# Editing an antibody Fv against a TetR regulator domain

The starting design was an antibody Fv set against several helices and a connecting loop of its target, a TetR transcriptional regulator CgmR-like C-terminal domain-containing protein from *Collimonas pratensis*. None of these binders was made or tested; structures and outcomes alike were computed.

Target sequence: MVVAMIDDMFEHTRSLVEQAIKMEKDVPNTILRSMVRLTADVSGRMKDFSQGLFQSAVAEEPRVIEPFSQFYGDYWAKIVEEAQDPVRALMIWTSVEGLILLDSYKPPPYTHEQRNALVELLLVEATHA

Starting design: VH: QVQLLESGAVLARPGTSVKISCKASGFVFTAFYLHWVKQRPGQGLEWIGGNLPYNNNQMYDPKFQGRVTITADTSTSTVFMELSSLRSEDTAVYYCARGFEVPTGYWGQGTLVTVSS VL: DIQMTQSPSSLSASVGDRVTITCKASQDIVDFLSWYQQKPEKAPKSLIYYAYNLEDGVPSRFSGSGSGTDYTLTISSLQPEDFATYYCLQEFDLPFTFGGGTKVEIK

Computed backbone of the complex, before any changes:
Amino acid sequence: MVVAMIDDMFEHTRSLVEQAIKMEKDVPNTILRSMVRLTADVSGRMKDFSQGLFQSAVAEEPRVIEPFSQFYGDYWAKIVEEAQDPVRALMIWTSVEGLILLDSYKPPPYTHEQRNALVELLLVEATHA
Amino acid sequence: QVQLLESGAVLARPGTSVKISCKASGFVFTAFYLHWVKQRPGQGLEWIGGNLPYNNNQMYDPKFQGRVTITADTSTSTVFMELSSLRSEDTAVYYCARGFEVPTGYWGQGTLVTVSS
Amino acid sequence: DIQMTQSPSSLSASVGDRVTITCKASQDIVDFLSWYQQKPEKAPKSLIYYAYNLEDGVPSRFSGSGSGTDYTLTISSLQPEDFATYYCLQEFDLPFTFGGGTKVEIK
Repeated sequence: MVVAMIDDMFEHTRSLVEQAIKMEKDVPNTILRSMVRLTADVSGRMKDFSQGLFQSAVAEEPRVIEPFSQFYGDYWAKIVEEAQDPVRALMIWTSVEGLILLDSYKPPPYTHEQRNALVELLLVEATHA
Repeated sequence: QVQLLESGAVLARPGTSVKISCKASGFVFTAFYLHWVKQRPGQGLEWIGGNLPYNNNQMYDPKFQGRVTITADTSTSTVFMELSSLRSEDTAVYYCARGFEVPTGYWGQGTLVTVSS
Repeated sequence: DIQMTQSPSSLSASVGDRVTITCKASQDIVDFLSWYQQKPEKAPKSLIYYAYNLEDGVPSRFSGSGSGTDYTLTISSLQPEDFATYYCLQEFDLPFTFGGGTKVEIK
């Protein structure tokens, strides 16, 4: 059940990313830009999902991480190949993942305004990466 | 703080062209799509097109194709819309807007274009 | 073109009422839908992006829901400042298209 739920989340996110890429003709780092733009949607879909319950599920069933590994494997190599500076791309990607994780805290450690400012900065970094 | 400041109202004759502007401030201009939206008096909103200033990546509604050009000048942080072969139905308020994407969409105050003989 | 059918075209409601506005797309738009509020003689104001997410400064009485082709804007307890026209926009495929609008009036 948890593995299937995570698979569904990543397939939805994949659909959103692929549509965003379709619309950005010849724009650099489109995958990375799309990941930054989608953080709020991903966080919203996860708000009823306890991170503590998820981490306990991973400890009991190691296969729970397989959807994560597949999703990252499918996109990470493409993002790094696209980037002029792969380390900068990794910084942006890890910041996206950090946002999604920290959004699940009650309360998150940042204000809504700080979060929005970070997303704007990440879009700038991804555009010029 | 984000601002989109549009150029002033225009009175034009049918068959001529108009070029209106939207000056952006408070954000990195090149990284965000800027769009133009049309609203005829008493009518709804209609998307015209957009531009990503980083590489002048343009997108248009086919209904305006051939009559509209949306360009950006990164040195002034200004997006332009040029509409040619003006008709009476082009009488409308034209809004510029920063991206319908996250996190926050911003709108200009609108530019009234009046096309009359 | 993706057709956006917004309903109702107008409604009358009292302060405190729960108001529901719907947009139906002619095809799956995969949550690429946003909501806007417009008062007379004013520019539109962004309310919700990616179907569910409130813009900065938008009161929590506003919420978005739905998926696929059917999306809903809900105002849980209508306030005097909420009397306006509301629009949805799909950003799934070009050209981007607005719904026809819903005018919310005081009863």

Numbering runs sequentially along each chain, with no antibody scheme. The heavy chain covered the target's Glu24–Pro28 loop and its last helix, where heavy-chain Arg98 formed a salt bridge with target Glu120. The light chain lay along the target's His12–Met23 stretch and reached Ala40, Asp41 and Arg45.

Each candidate was built from, and compared with, the best design so far, called the template.

## Light-chain F32S

Light-chain Phe32, in CDR-L1, rested against target Leu16. With serine there, predicted binding improved, and this candidate became the template.

Serine hardly reached Leu16, but light-chain Val30 gained contact with target Ser15, and light-chain Asn53 hydrogen-bonded to the backbone of target Ala40. Removing the bulky ring may have let its neighbours settle closer.

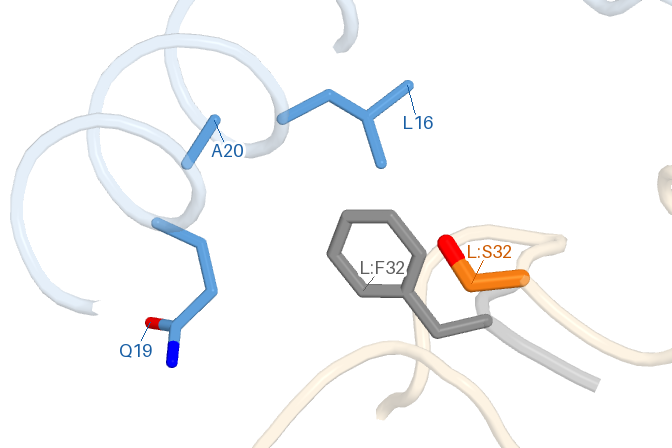
Light-chain F32S, with the old side chain gray, the new one orange, and target Leu16, Gln19 and Ala20 blue. The close-ups each come from a single predicted structure, whose polar contacts are dashed; the description keeps to bonds found in a majority of the models.

## Light-chain D31E

Light-chain Asp31 touched target His12 and paired with Arg45, close to the target's like-charged Asp41. Lengthening it to glutamate left predicted binding about the same, so the template stayed.

Glutamate lost the salt bridge, while light-chain Asn53 shifted its hydrogen bonding from target Ala40 to Asp41 and the Val42 backbone. These changes may have balanced out.

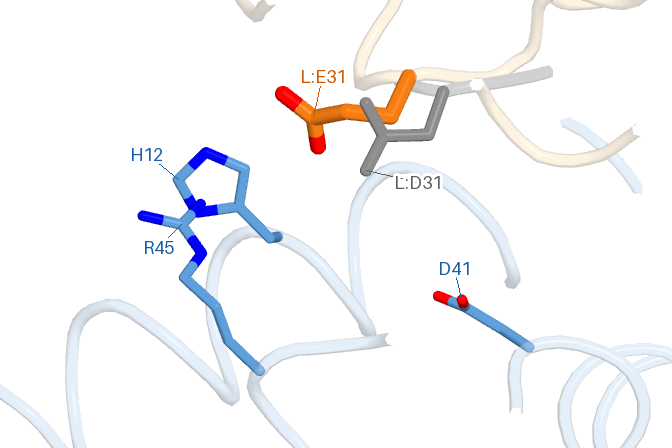
Light-chain D31E beside target His12, Asp41 and Arg45.

## Light-chain F92E

In CDR-L3, light-chain Phe92 lay against target Leu16 and Gln19. Glutamate weakened the modelled interaction and was dropped.

The new residue made only a backbone hydrogen bond to Gln19. A charged side chain was probably a poor substitute for a ring covering hydrophobic Leu16.

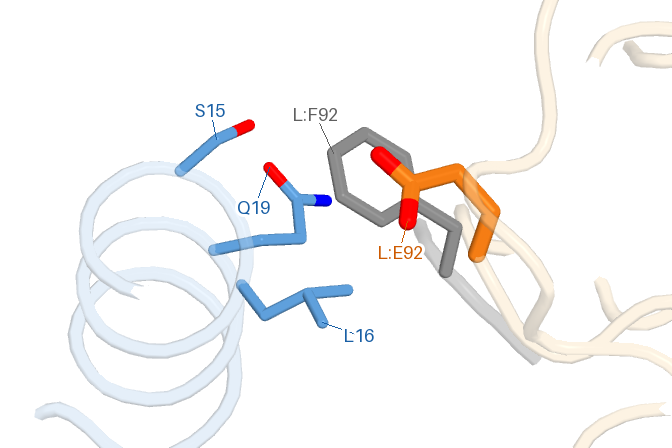
Light-chain F92E with target Ser15, Leu16 and Gln19.

## Heavy-chain L52V and light-chain N53Q

Heavy-chain Leu52 leaned on target Val27, and light-chain Asn53 hydrogen-bonded to the target's Ala40 backbone. Predicted binding was reduced by the pair, and neither edit was kept.

Glutamine preserved that bond, but the shorter valine only grazed target Met23 and Val27. Looser packing was a plausible cause, though neither edit was tried alone.

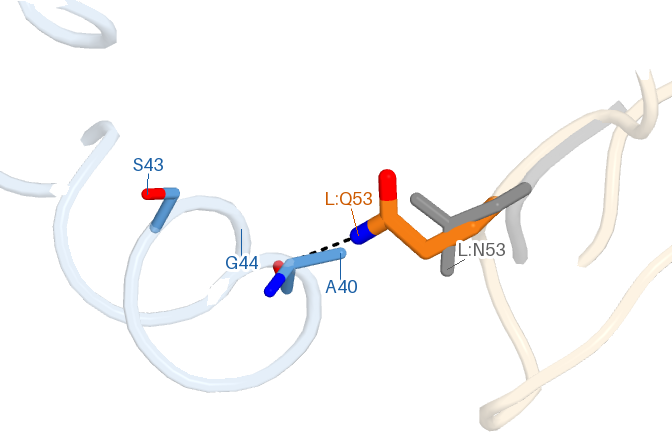
Light-chain N53Q near target Ala40, Ser43 and Gly44.

## Heavy-chain Y33H

Heavy-chain Tyr33, in CDR-H1, sat against target Glu24. Histidine made no clear difference to predicted binding, and tyrosine remained.

The smaller ring still met Glu24, suggesting that either could supply this contact.

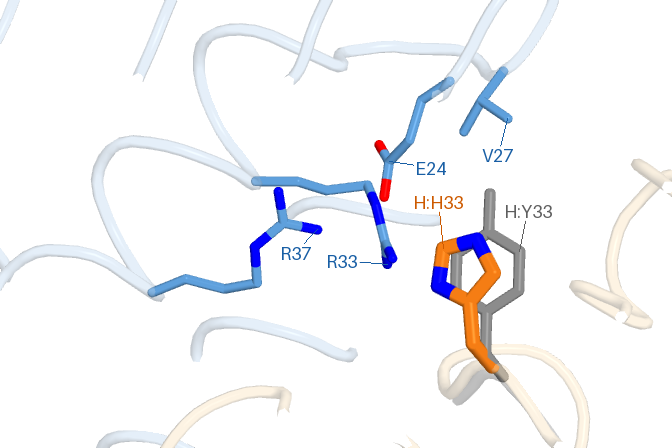
Heavy-chain Y33H among target Glu24, Val27, Arg33 and Arg37.

## Light-chain V30Q

Light-chain Val30, in CDR-L1, contacted target His12, Ser15 and Leu16. The modelled interaction was about as strong with glutamine, leaving the template as it was.

Glutamine kept those contacts and hydrogen-bonded to Ser15. Light-chain contacts lost at target Ala40, or the cost of taking a polar group out of water, may have cancelled the gain.

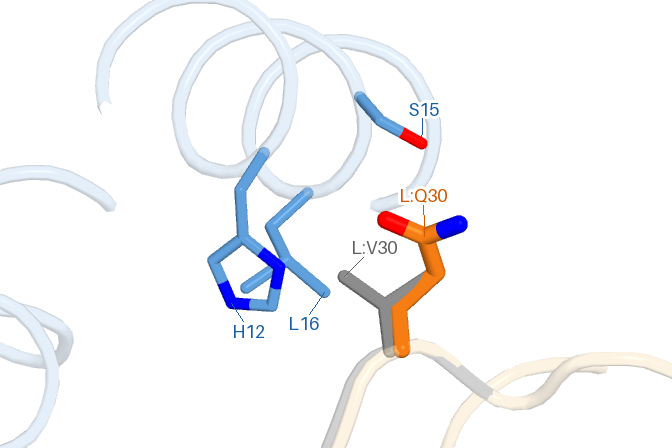
Light-chain V30Q facing target His12, Ser15 and Leu16.

## Heavy-chain V28I and light-chain F92A

Heavy-chain Val28, in CDR-H1, touched target Val124, while light-chain Phe92 covered target Leu16 and Gln19. This candidate had reduced predicted binding and was set aside.

Isoleucine still met Val124, but alanine lost Leu16 and scarcely reached Gln19. Given the earlier F92E result, the missing ring was the likelier cause.

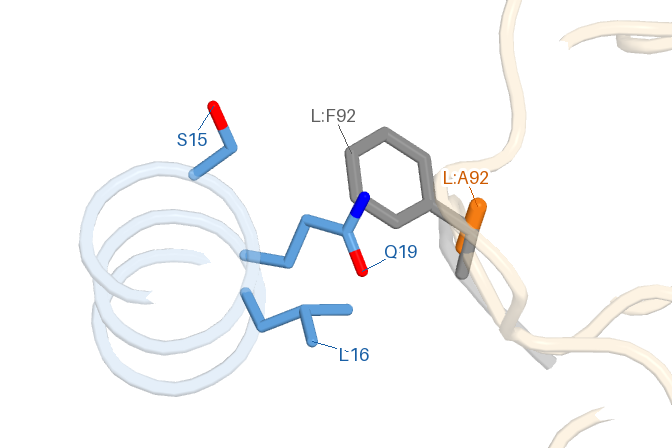
Light-chain F92A alongside target Ser15, Leu16 and Gln19.

## Heavy-chain T30Q and R98D, light-chain V30W and N53L

Heavy-chain Thr30 hydrogen-bonded to target His128, and heavy-chain Arg98 paired with target Glu120. Light-chain Val30 met target His12, Ser15 and Leu16, and light-chain Asn53 bonded to the target's Ala40 backbone. The modelled interaction became far weaker, and the edits were discarded.

No reliable pose emerged, so contacts could not explain the result. Aspartate might have repelled Glu120, but any of the edits could have contributed.

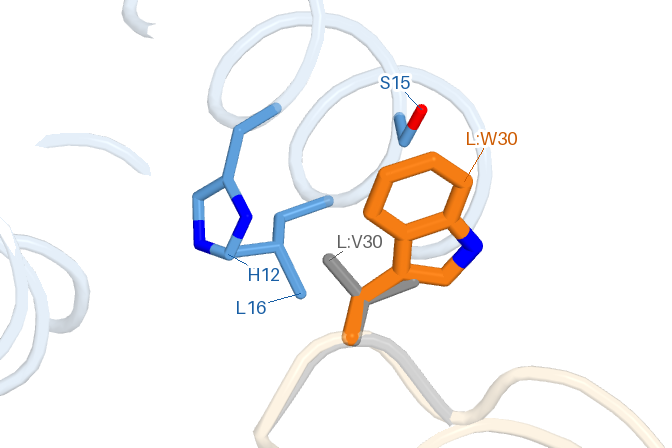
Light-chain V30W, with the candidate laid onto the template's pose beside target His12, Ser15 and Leu16.

## Heavy-chain F32L and V102I

Heavy-chain Phe32 spanned target Glu120, Leu123 and Val124, whereas heavy-chain Val102, in CDR-H3, just brushed Leu123. Predicted binding was essentially unchanged, and the template stood.

Leucine retained only Leu123, and isoleucine made glancing contacts. New hydrogen bonds elsewhere, including heavy-chain Tyr33 to target Glu24, perhaps made up for the lost packing.

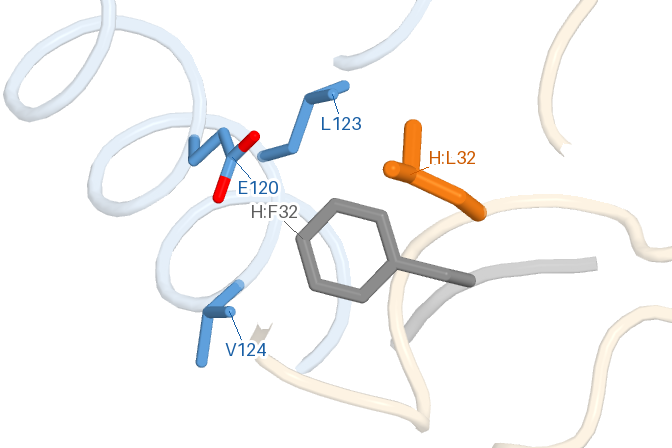
Heavy-chain F32L with target Glu120, Leu123 and Val124.

## Light-chain Y50T

Light-chain Tyr50, in CDR-L2, lay over target Ala40 and Asp41. With threonine, predicted binding held about level, and the edit was not adopted.

Threonine kept only the Asp41 contact, so the large ring seemed to add little here.

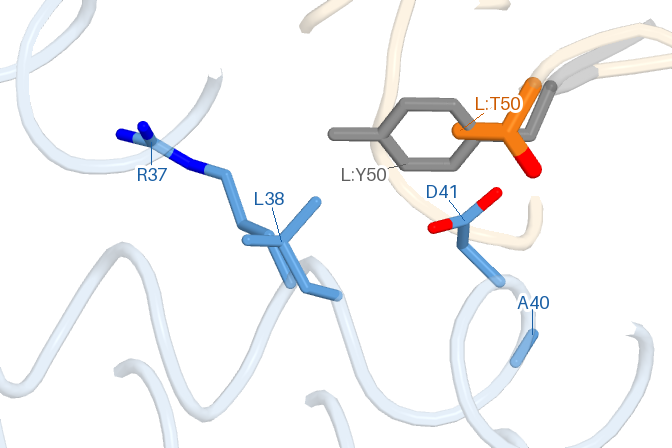
Light-chain Y50T near target Arg37, Leu38, Ala40 and Asp41.

## Heavy-chain P103H and light-chain V30F

Heavy-chain Pro103, in CDR-H3, touched target Val119; light-chain Val30 sat on target His12, Ser15 and Leu16. The modelled interaction grew stronger, and both edits entered the template.

Histidine met target Asn116 and hydrogen-bonded to Glu120. Phenylalanine kept valine's contacts and added a backbone hydrogen bond to His12. A polar partner for the acid and a broader surface against the helix could each have helped, but their shares were not separable.

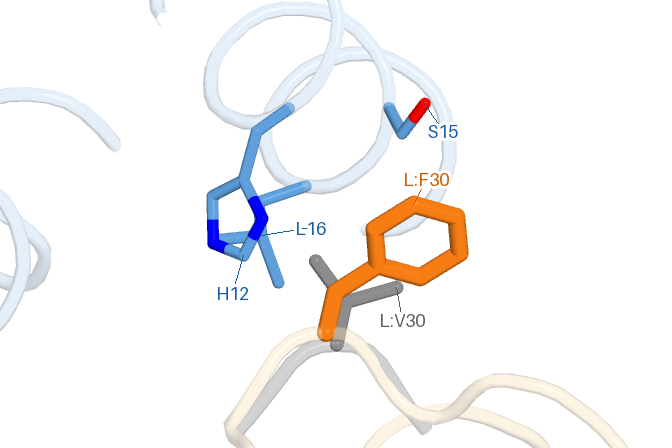
Light-chain V30F against target His12, Ser15 and Leu16.

## Heavy-chain E101H, light-chain D31S, S32N and Y49F

Heavy-chain Glu101, in CDR-H3, formed a salt bridge with target Arg33 and touched Arg37. Light-chain Asp31 paired with target Arg45, light-chain Ser32 skimmed target Leu16, and light-chain framework Tyr49 met target Ala40. Predicted binding was sharply reduced, so the template was retained.

Both salt bridges disappeared, although the new serine hydrogen-bonded to Arg45, and heavy-chain His103 lost target Glu120. The asparagine and phenylalanine behaved much like their predecessors. Since D31E had lost the Arg45 bridge at little cost, removing the acid beside Arg33 and Arg37 was the leading, unproven, explanation.

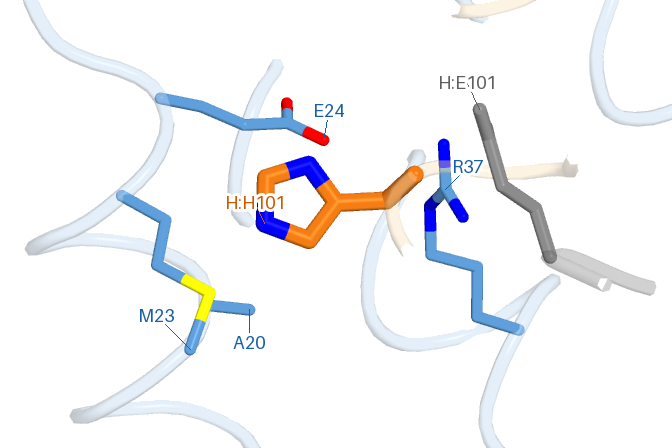
Heavy-chain E101H, with the template laid onto the candidate's pose near target Met23, Glu24 and Arg37.

## Heavy-chain Y54F, N57Y, G99L and T104S

In CDR-H2, heavy-chain Tyr54 contacted target Pro28, Thr127 and His128, and heavy-chain Asn57 touched target Val27. Heavy-chain Gly99 and Thr104, in CDR-H3, had no consistent target contact. Together the edits improved predicted binding, and all were carried forward.

Phenylalanine preserved the old ring's contacts. The new tyrosine spread across target Glu24, Asp26 and Val27 and hydrogen-bonded to the Met23 backbone. The leucine and serine found no lasting target partner, yet nearby heavy-chain Glu101 gained a salt bridge with target Arg37. Wider loop coverage, a shifted CDR-H3, or both may have been responsible.

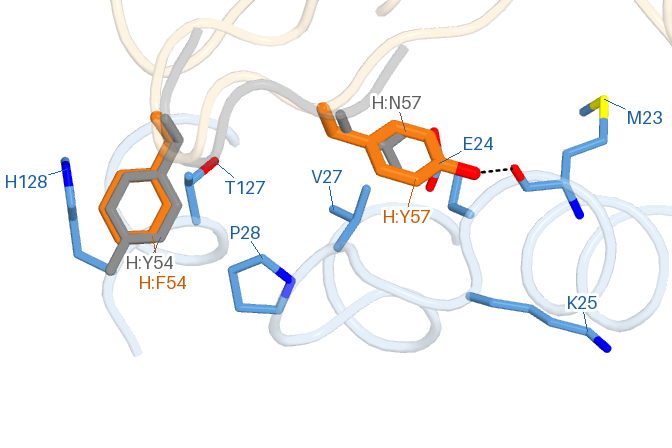
Heavy-chain N57Y and Y54F with target Met23, Glu24, Val27, Pro28, Thr127 and His128.

## Light-chain D31N, S32K, Y50V and D56K

Light-chain Asp31 bridged to target Arg45 near Asp41, and light-chain Ser32 grazed target Leu16. Light-chain Tyr50 covered target Ala40 and Asp41, while light-chain Asp56 hydrogen-bonded to target His112 and Asn116. The modelled interaction stayed much the same, and the edits were left out.

The salt bridge and those hydrogen bonds vanished, but light-chain Lys32 settled against Leu16 and valine kept tyrosine's contacts. Added packing and less repulsion from Asp41 may have offset the losses.

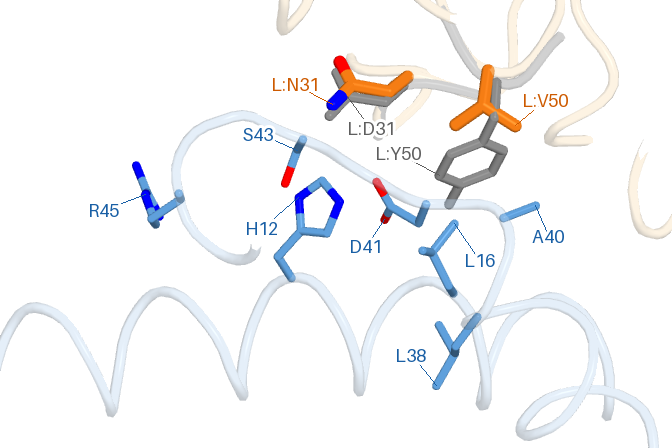
Light-chain Y50V and D31N near target His12, Ala40, Asp41 and Arg45.

## The resulting design

The best design combined light-chain V30F and F32S with heavy-chain Y54F, N57Y, G99L, P103H and T104S. Its predicted binding was greatly improved over the start, and its interface was modelled with confidence.

Final design: VH: QVQLLESGAVLARPGTSVKISCKASGFVFTAFYLHWVKQRPGQGLEWIGGNLPFNNYQMYDPKFQGRVTITADTSTSTVFMELSSLRSEDTAVYYCARLFEVHSGYWGQGTLVTVSS VL: DIQMTQSPSSLSASVGDRVTITCKASQDIFDSLSWYQQKPEKAPKSLIYYAYNLEDGVPSRFSGSGSGTDYTLTISSLQPEDFATYYCLQEFDLPFTFGGGTKVEIK

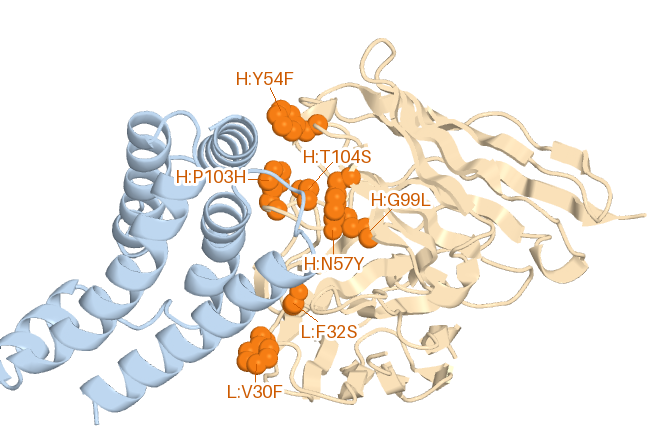
The whole complex, with the target pale blue, the binder pale orange, and side chains that differ from the start as orange spheres.

## What this target wants from a binder

Along the target's His12–Gln19 stretch, the predictions favored a ring at light-chain 92 and serine over phenylalanine at light-chain 32, both supported by single edits. From grouped edits, they favored phenylalanine at light-chain 30, a hydrogen-bonding histidine at heavy-chain 103 facing target Glu120, and broad side chains over the target's loop: heavy-chain Leu52, Phe54 and Tyr57.

The favored designs also kept complementary charges, with heavy-chain Arg98 facing target Glu120 and heavy-chain Glu101 facing target Arg33 and Arg37. Heavy-chain 32 and 33 and light-chain 31 and 50 were more forgiving.

The predictions argued against a small or acidic residue at light-chain 92. Less certainly, since other edits came along, they also discouraged shortening heavy-chain Leu52, reversing the charge at heavy-chain 98, or removing the acid at heavy-chain 101.